Mutating a minibinder against dodecin

The target is dodecin from the Parcubacteria group: MAIIKIKEILGTSPNSFDEALQNAVSHACTEKQNVTGADILRQTVAIEEGKITEYKVDVKVAYLWEK

The starting binder: SDLLPSEDELLPSVVLSDEQKRRLRRVLREMGATLEMEGNRYTITAELISQEAMRRVAEAFRRVLIAARRGRAAFERAMEALREVARRAQ

Predicted structure:
Amino acid sequence: MAIIKIKEILGTSPNSFDEALQNAVSHACTEKQNVTGADILRQTVAIEEGKITEYKVDVKVAYLWEK
Amino acid sequence: SDLLPSEDELLPSVVLSDEQKRRLRRVLREMGATLEMEGNRYTITAELISQEAMRRVAEAFRRVLIAARRGRAAFERAMEALREVARRAQ
């Protein structure tokens, strides 16, 4: 019997939302087998001294768990 | 002797009036975003907005902060630009 499990991961990057997302997905793929999807919940930027210093993506990652 | 301002008052920490802060929070909330302010660090979080729209909002917000250091007229122009970007962030 297979179960879909959900893990929420906060990906971050100093460079872009795309890199932040890729960092979260790559991390999930190294920890879990059968990652089947990702849902972006929210996006965050941090601004200091007039510059964007951080991009964050909060992601729910779905994976197939068996046994 | 002169004492340095507190760390929260160091440049480029912009002195925004309470009214200006309320306007910024309101504009962002109207587009579904949350603004947090902690010293000279600002974070904008949104749930239902594209990465491109979020990038544009962040850039427009950055320009408001820069403009606030230049004076009220610059702030008002940058605020109007932010409102337009936020309105189009759909």
């Amino acid at each position: 019997m297979a179960i879909i499990k959900i893990k929420e991961i906060l990906g971050t990057s100093p460079n872009s939302f795309d890199e932040a997302l890729q960092n979260a997905v790559s991390h999930a793929c190294t920890e879990k087998q059968n990652v089947t999807g990702a849902d972006i919940l929210r996006q965050t930027v941090a601004i200091e001294e007039g510059k964007i210093t951080e991009y964050k993506v909060d992601v729910k990652v779905a994976y197939l768990w068996e046994k | 002797s002169d004492l340095l301002p507190s760390e929260d008052e160091l440049l480029p920490s912009v002195v925004l009036s309470d009214e200006q802060k309320r306007r910024l929070r309101r504009v962002l909330r109207e587009m579904g975003a949350t603004l947090e302010m902690e010293g000279n660090r600002y974070t904008i979080t949104a749930e239902l907005i594209s990465q491109e729209a979020m990038r544009r909002v962040a850039e427009a917000f950055r320009r408001v902060l820069i403009a606030a250091r230049r004076g009220r007229a610059a702030f008002e122009r940058a605020m109007e630009a932010l409102r337009e970007v936020a309105r189009r962030a759909q």

All structures and effects described here were computed rather than measured, and real binding may differ.

The first mutant changed the binder's Leu48 to Glu, in a loop, and Ala53 to Glu, in helix 3. Neither old residue had a lasting contact with the target. Its predicted binding surpassed that of the starting design, making it the current lead. Glu48 only grazed target Leu41 and Glu53 stayed clear, so the contacts do little to explain the gain.

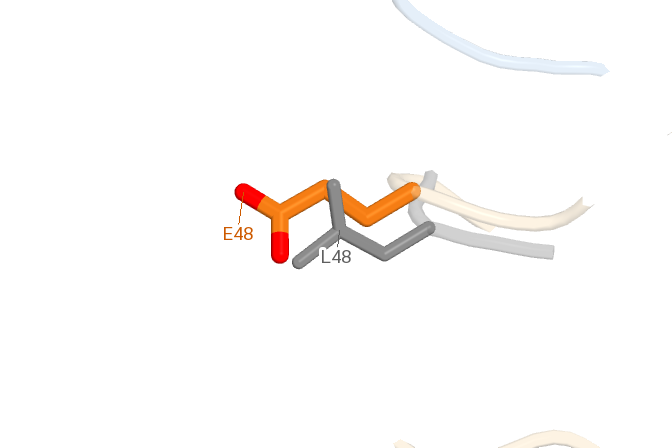
Leu48 to Glu, with no target residue near enough to draw; close-ups show old side chains in gray, new ones in orange and target residues in blue. In every panel, a dashed line is a polar contact in that particular model; the text goes by what most predictions agree on, which may be fewer bonds.

Next came Thr45 to Gln and Ala46 to Asn, in the binder's strand 2. Thr45 had rested against target Arg42 and hydrogen-bonded to Thr44, while Ala46 paired backbones with target Gln43. Taken together, these changes were predicted to make binding far weaker than the current lead's. Those contacts survived, but binder Met54 lost touch with target Thr44. The bigger side chains may have crowded the paired strands.

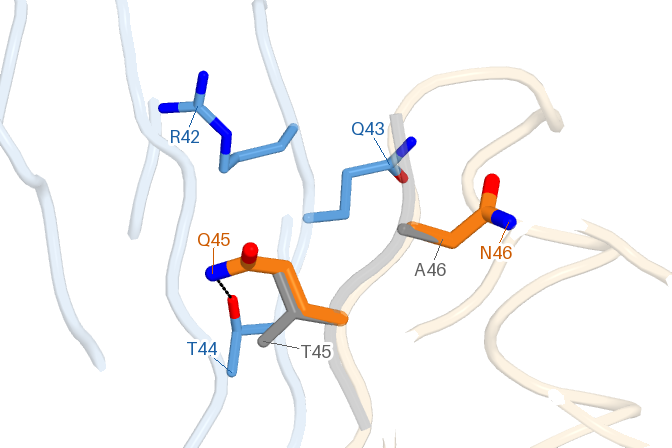
Thr45 to Gln and Ala46 to Asn, with target Arg42, Gln43 and Thr44.

Another mutant combined Tyr42 to Pro in strand 2 with Glu47 to Pro in the following loop. Tyr42 had paired backbones with target Ile47, and Glu47 had a salt bridge to target Arg42. My reading of the prediction was that this weakened binding severely. The mutant could not be placed reliably on the target. Proline lacks a backbone NH and restricts the chain, so it probably disrupted the strand pairing.

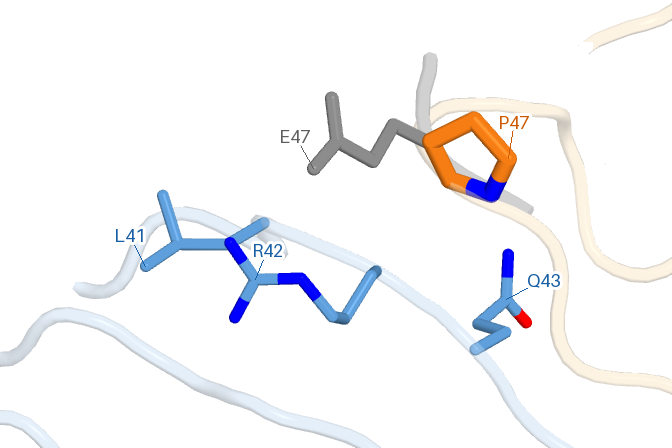
Glu47 to Pro, overlaid on the earlier pose, with target Leu41, Arg42 and Gln43.

Leu11 to Ser, in helix 1, came with Arg55 to Glu, in helix 3. Leu11 had been away from the interface, and Arg55 had just brushed target Phe17. The short version: better predicted binding, and this became the current lead. Ser11 made no contact, but Glu55 hydrogen-bonded to target Tyr55, whose hydroxyl suits a carboxylate partner. Binder Gln51 also reached target Ser16, and Ile44 shifted from target Val45 to Ile47, while Glu47 lost its salt bridge. The new hydrogen bond plausibly helped, though Glu55 was never tested alone.

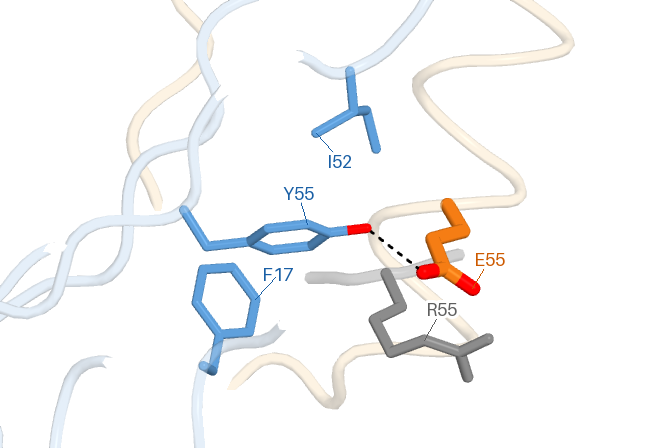
Arg55 to Glu, with target Phe17, Ile52 and Tyr55.

Then Pro12 went to Asn and Ala46 to Gln. Pro12 sat in a loop clear of the target, and Ala46 had its backbone bond to target Gln43. Modelled binding trailed that of the current lead. Gln46 kept the bond, but binder Glu47 and Ile49 lost their side-chain contacts with target Arg42 and Gln43, respectively. Extra bulk at 46 may have nudged that loop away.

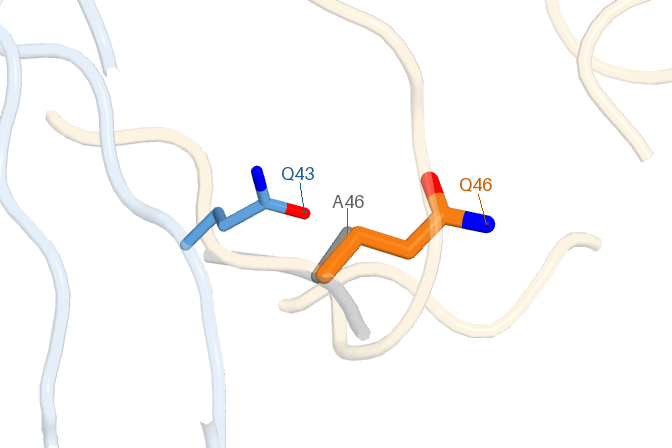
Ala46 to Gln, with target Gln43.

Glu9 to Asp, in helix 1, was paired with Gln51 to Glu, in helix 3. Glu9 had no regular partner, whereas Gln51 lay against target Ser16, Phe17 and Tyr55 and hydrogen-bonded to the Phe17 backbone. This mutant was predicted to bind far less tightly than the current lead. Glu51 retained only its contact with Phe17. Glutamate has nearly glutamine's shape, but it is charged and cannot donate a hydrogen bond, either of which could have hurt here.

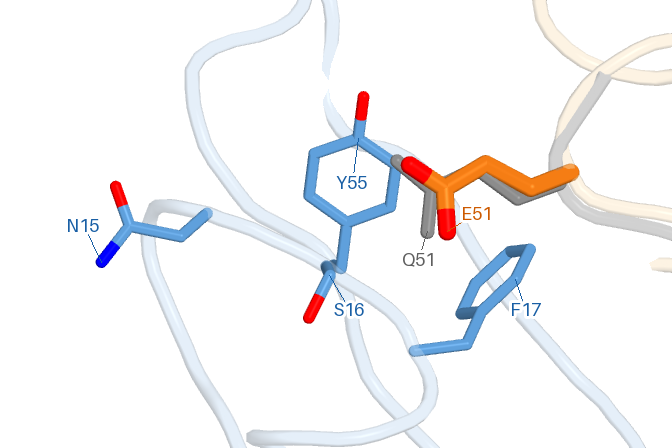
Gln51 to Glu, with target Asn15, Ser16, Phe17 and Tyr55.

The next changes were Ala46 to Thr and, in the adjoining loop, Ile49 to Ala. Both old residues had hydrogen-bonded to target Gln43 through the backbone, and the Ile49 side chain also leaned on it. Going by the model, my guess was that this weakened binding. The backbone bonds held, but Ala49 no longer leaned on Gln43, and binder Gln51 lost its hydrogen bond to target Phe17. Binder Glu47 regained its salt bridge, apparently not enough to make up for the looser fit.

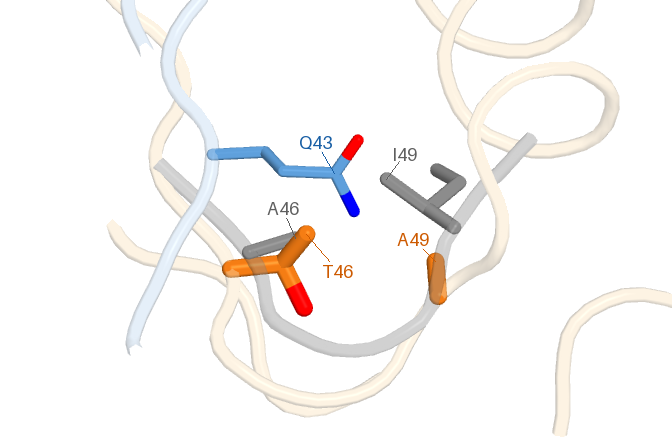
Ala46 to Thr and Ile49 to Ala, with target Gln43.

Ser13 to Pro, in a loop, was tried with Thr43 to Tyr, in strand 2. Ser13 had been off the interface, and Thr43 had touched target Ala46. In short, binding was expected to improve, and the mutant became the current lead. Tyr43 covered both Thr44 and Ala46 of the target, while Pro13 touched nothing. Binder Phe61 met target Ile47, Glu7 gained a salt bridge to target Lys51, and Arg41 moved away from target Glu54 and Lys56. A broad ring probably suits those small target side chains, though proline stiffening the loop could also have contributed.

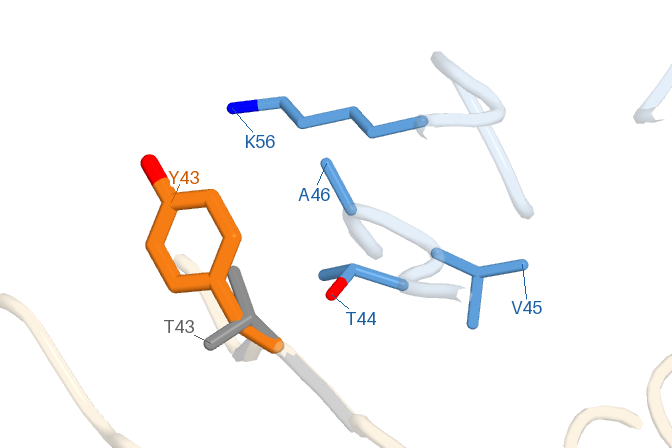
Thr43 to Tyr, with target Thr44, Val45, Ala46 and Lys56.

Arg41 to Phe, in strand 2, came with Glu48 to Asp. Arg41 had a salt bridge to target Glu48, and the binder's own Glu48 had a backbone bond to target Gln43. Predicted binding resembled that of the current lead, which stayed in place. Phe41 still lay against target Glu48 and Asp48 kept the backbone bond. The salt bridges from binder positions 41 and 7 both vanished, suggesting that neither contributed much.

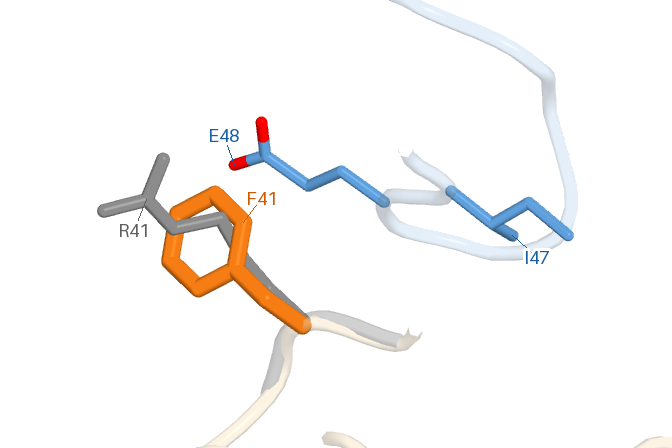
Arg41 to Phe, with target Ile47 and Glu48.

In helix 3, Ala58 went to Glu and Leu65 to Ser. Ala58 had nestled against target Ile52, while Leu65 had no lasting target contact. Taken as a pair, the changes were predicted to leave the binder far less able to hold the target. No dependable bound structure emerged. A charge against isoleucine would be costly to bury, and losing Leu65 might also have loosened the binder's own fold.

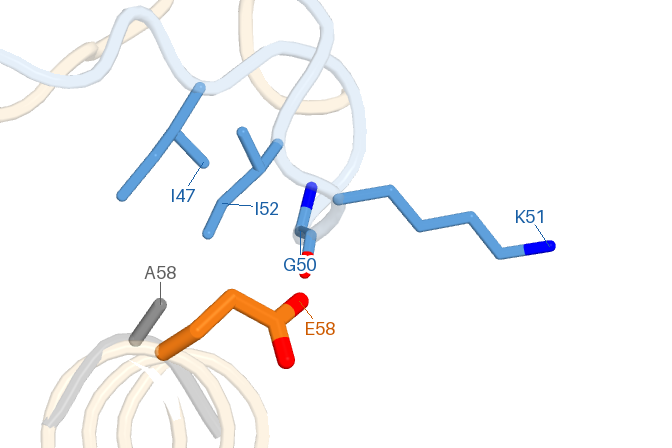
Ala58 to Glu, overlaid on the earlier pose, with target Ile47, Gly50, Lys51 and Ile52.

The same helix then took Arg62 to His and Leu65 to Tyr. Arg62 had lain over target Gly50, with Leu65 off the interface. I read the model as saying that this weakened binding. His62 still met Gly50 and Tyr65 made no contact, but binder Glu7 and Leu10 lost hold of target Lys51 and Glu49, and binder Glu48 lost its backbone bond. The new rings may have shifted helix 1 away from the target.

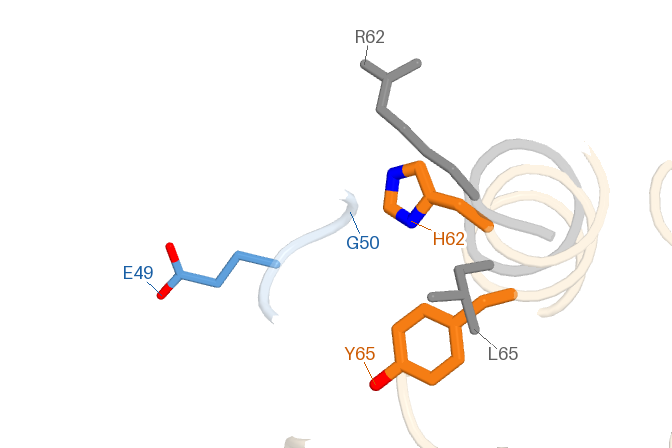
Arg62 to His and Leu65 to Tyr, with target Glu49 and Gly50.

Tyr42 to Leu was combined with Gln51 to Leu. Tyr42 had paired backbones with target Ile47, and Gln51 had its hydrogen bond and contacts around target Phe17. The short version: worse predicted binding. Leu42 preserved the pairing. Leu51 touched target Phe17, Ile40 and Gln43 but gave up Ser16, Tyr55 and the hydrogen bond, and helix 1 lost its contacts. Hydrophobic contact seemed a poor substitute for the amide.

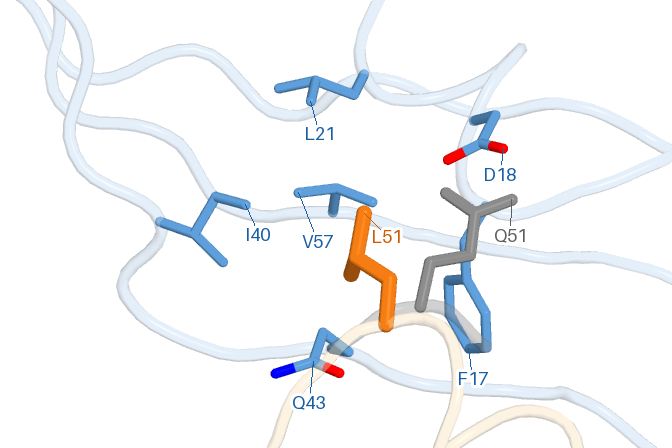
Gln51 to Leu, with the old binder overlaid on the new pose, beside target Phe17, Ile40 and Gln43.

Next were Leu10 to Ile, in helix 1, and Ile44 to Trp, in strand 2. Leu10 had touched target Glu49, while Ile44 paired backbones with target Val45 and sat against Ile47. Computed binding fell far behind that of the current lead. Ile10 only skimmed Glu49. Trp44 kept the pairing and touched both Val45 and Ile47, yet the binder's loop at 47 to 49 lost contacts with target Arg42 and Gln43. The large ring may have wedged the partners apart.

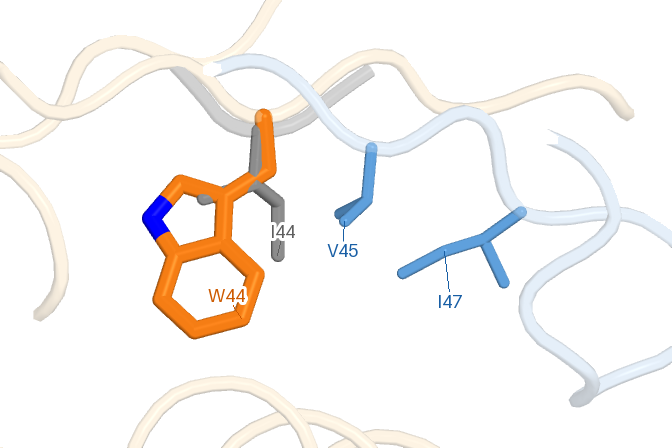
Ile44 to Trp, with target Val45 and Ile47.

Gln51 to Glu returned, this time with Glu55 to Met. Gln51 had hydrogen-bonded to the backbone of target Phe17, and Glu55 to target Tyr55. This mutant, too, was expected to bind far less tightly than the current lead. Met55 rested against target Ile52 and Tyr55, but both hydrogen bonds were gone, and Glu51 sat near the like charge of target Asp18. A large drop with different accompanying changes made Glu51 the likeliest cause.

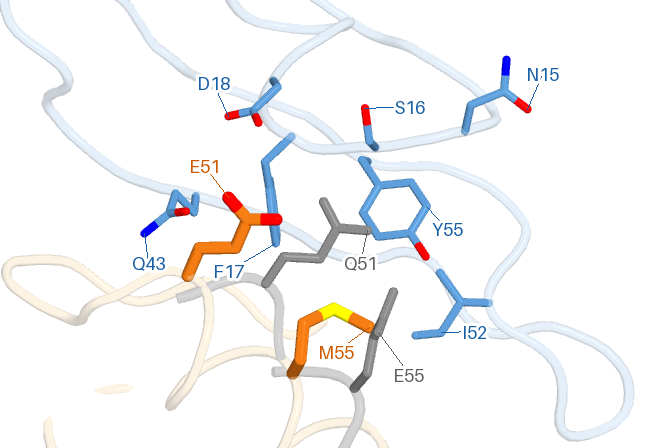
Gln51 to Glu and Glu55 to Met, with target Phe17, Asp18, Ile52 and Tyr55.

Ala46 to Arg was tried with Gln51 to Ile. Ala46 had paired with target Gln43, and Gln51 had sat among target Ser16, Phe17 and Tyr55. My guess from the prediction was that this weakened binding drastically. The model found no convincing way to dock the mutant. Crowding at 46 and loss of the amide at 51 would both fit the earlier mutants, but their effects could not be separated.

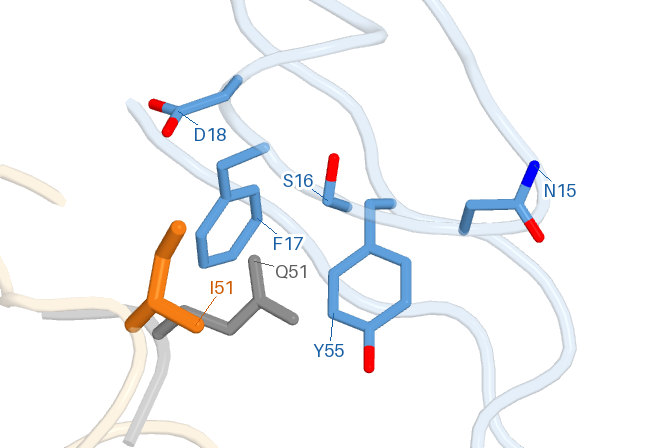
Gln51 to Ile, overlaid on the earlier pose, with target Ser16, Phe17, Asp18 and Tyr55.

Glu7 to Asn, in helix 1, came with Arg62 to Lys. Glu7 had formed the salt bridge to target Lys51, and Arg62 had covered target Gly50. In brief, likely no change in predicted binding, so the current lead was kept. Asn7 let go of the target, while Lys62 still covered Gly50. The salt bridge again looked dispensable, and lysine seemed a fair stand-in for arginine.

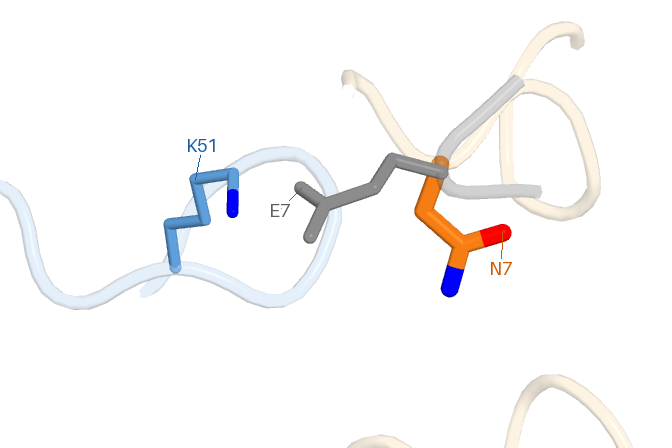
Glu7 to Asn, with target Lys51.

Gln51 to Asp was combined with Met54 to Leu, both in helix 3. Gln51 had its usual contacts around target Phe17, and Met54 had lain against target Phe17 and Val45. Predicted binding trailed that of the current lead by a wide margin. The binder adopted another pose, with Asp51 in a salt bridge to target Lys7 and Leu54 against target Lys5. The shorter side chains probably no longer fitted the Phe17 patch.

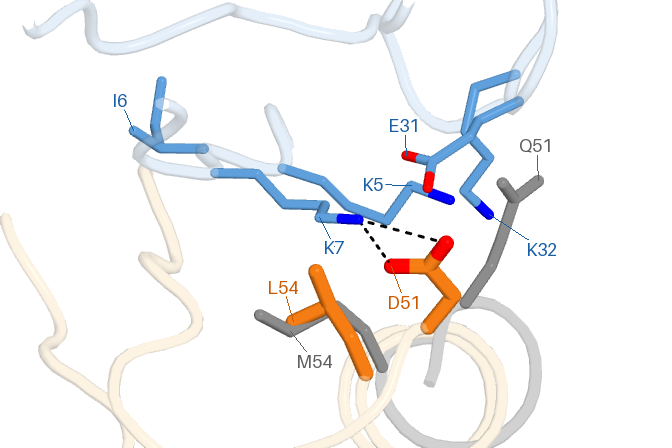
Gln51 to Asp and Met54 to Leu, with the old binder overlaid on the new pose, beside target Lys5 and Lys7.

The best design overall carried Leu11 to Ser, Ser13 to Pro, Thr43 to Tyr, Leu48 to Glu, Ala53 to Glu and Arg55 to Glu. It was predicted to bind far better than the start, with a confidently modelled interface.

Its sequence: SDLLPSEDELSPPVVLSDEQKRRLRRVLREMGATLEMEGNRYYITAEEISQEEMERVAEAFRRVLIAARRGRAAFERAMEALREVARRAQ

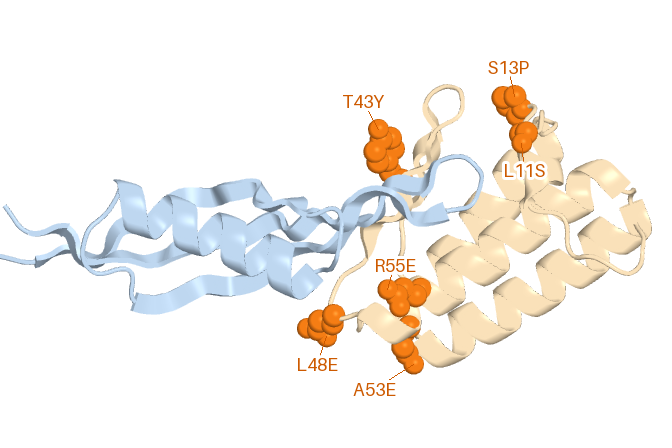
The final complex, with the target in pale blue, the binder in pale orange and side chains that differ from the start as orange spheres.

For this target, the predictions favor a binder strand that pairs with target Gln43, Val45 and Ile47 through binder positions 46, 44 and 42. Along that stretch they favor a broad ring at 43, a medium hydrophobic residue at 44, threonine at 45, alanine at 46 and isoleucine at 49. On helix 3, they favor glutamine at 51 and methionine at 54 against target Phe17, a hydrogen-bonding residue such as glutamate at 55 for target Tyr55, alanine at 58 against target Ile52, phenylalanine at 61 against target Ile47, and arginine or lysine at 62.

Since the changes came in pairs, these preferences are inferences. The outlying salt bridges from binder positions 7 and 41 looked optional. The predictions argue against proline in or beside the pairing strand, extra bulk at 44 or 46, a charge at 58, and replacing Gln51, especially with an acid.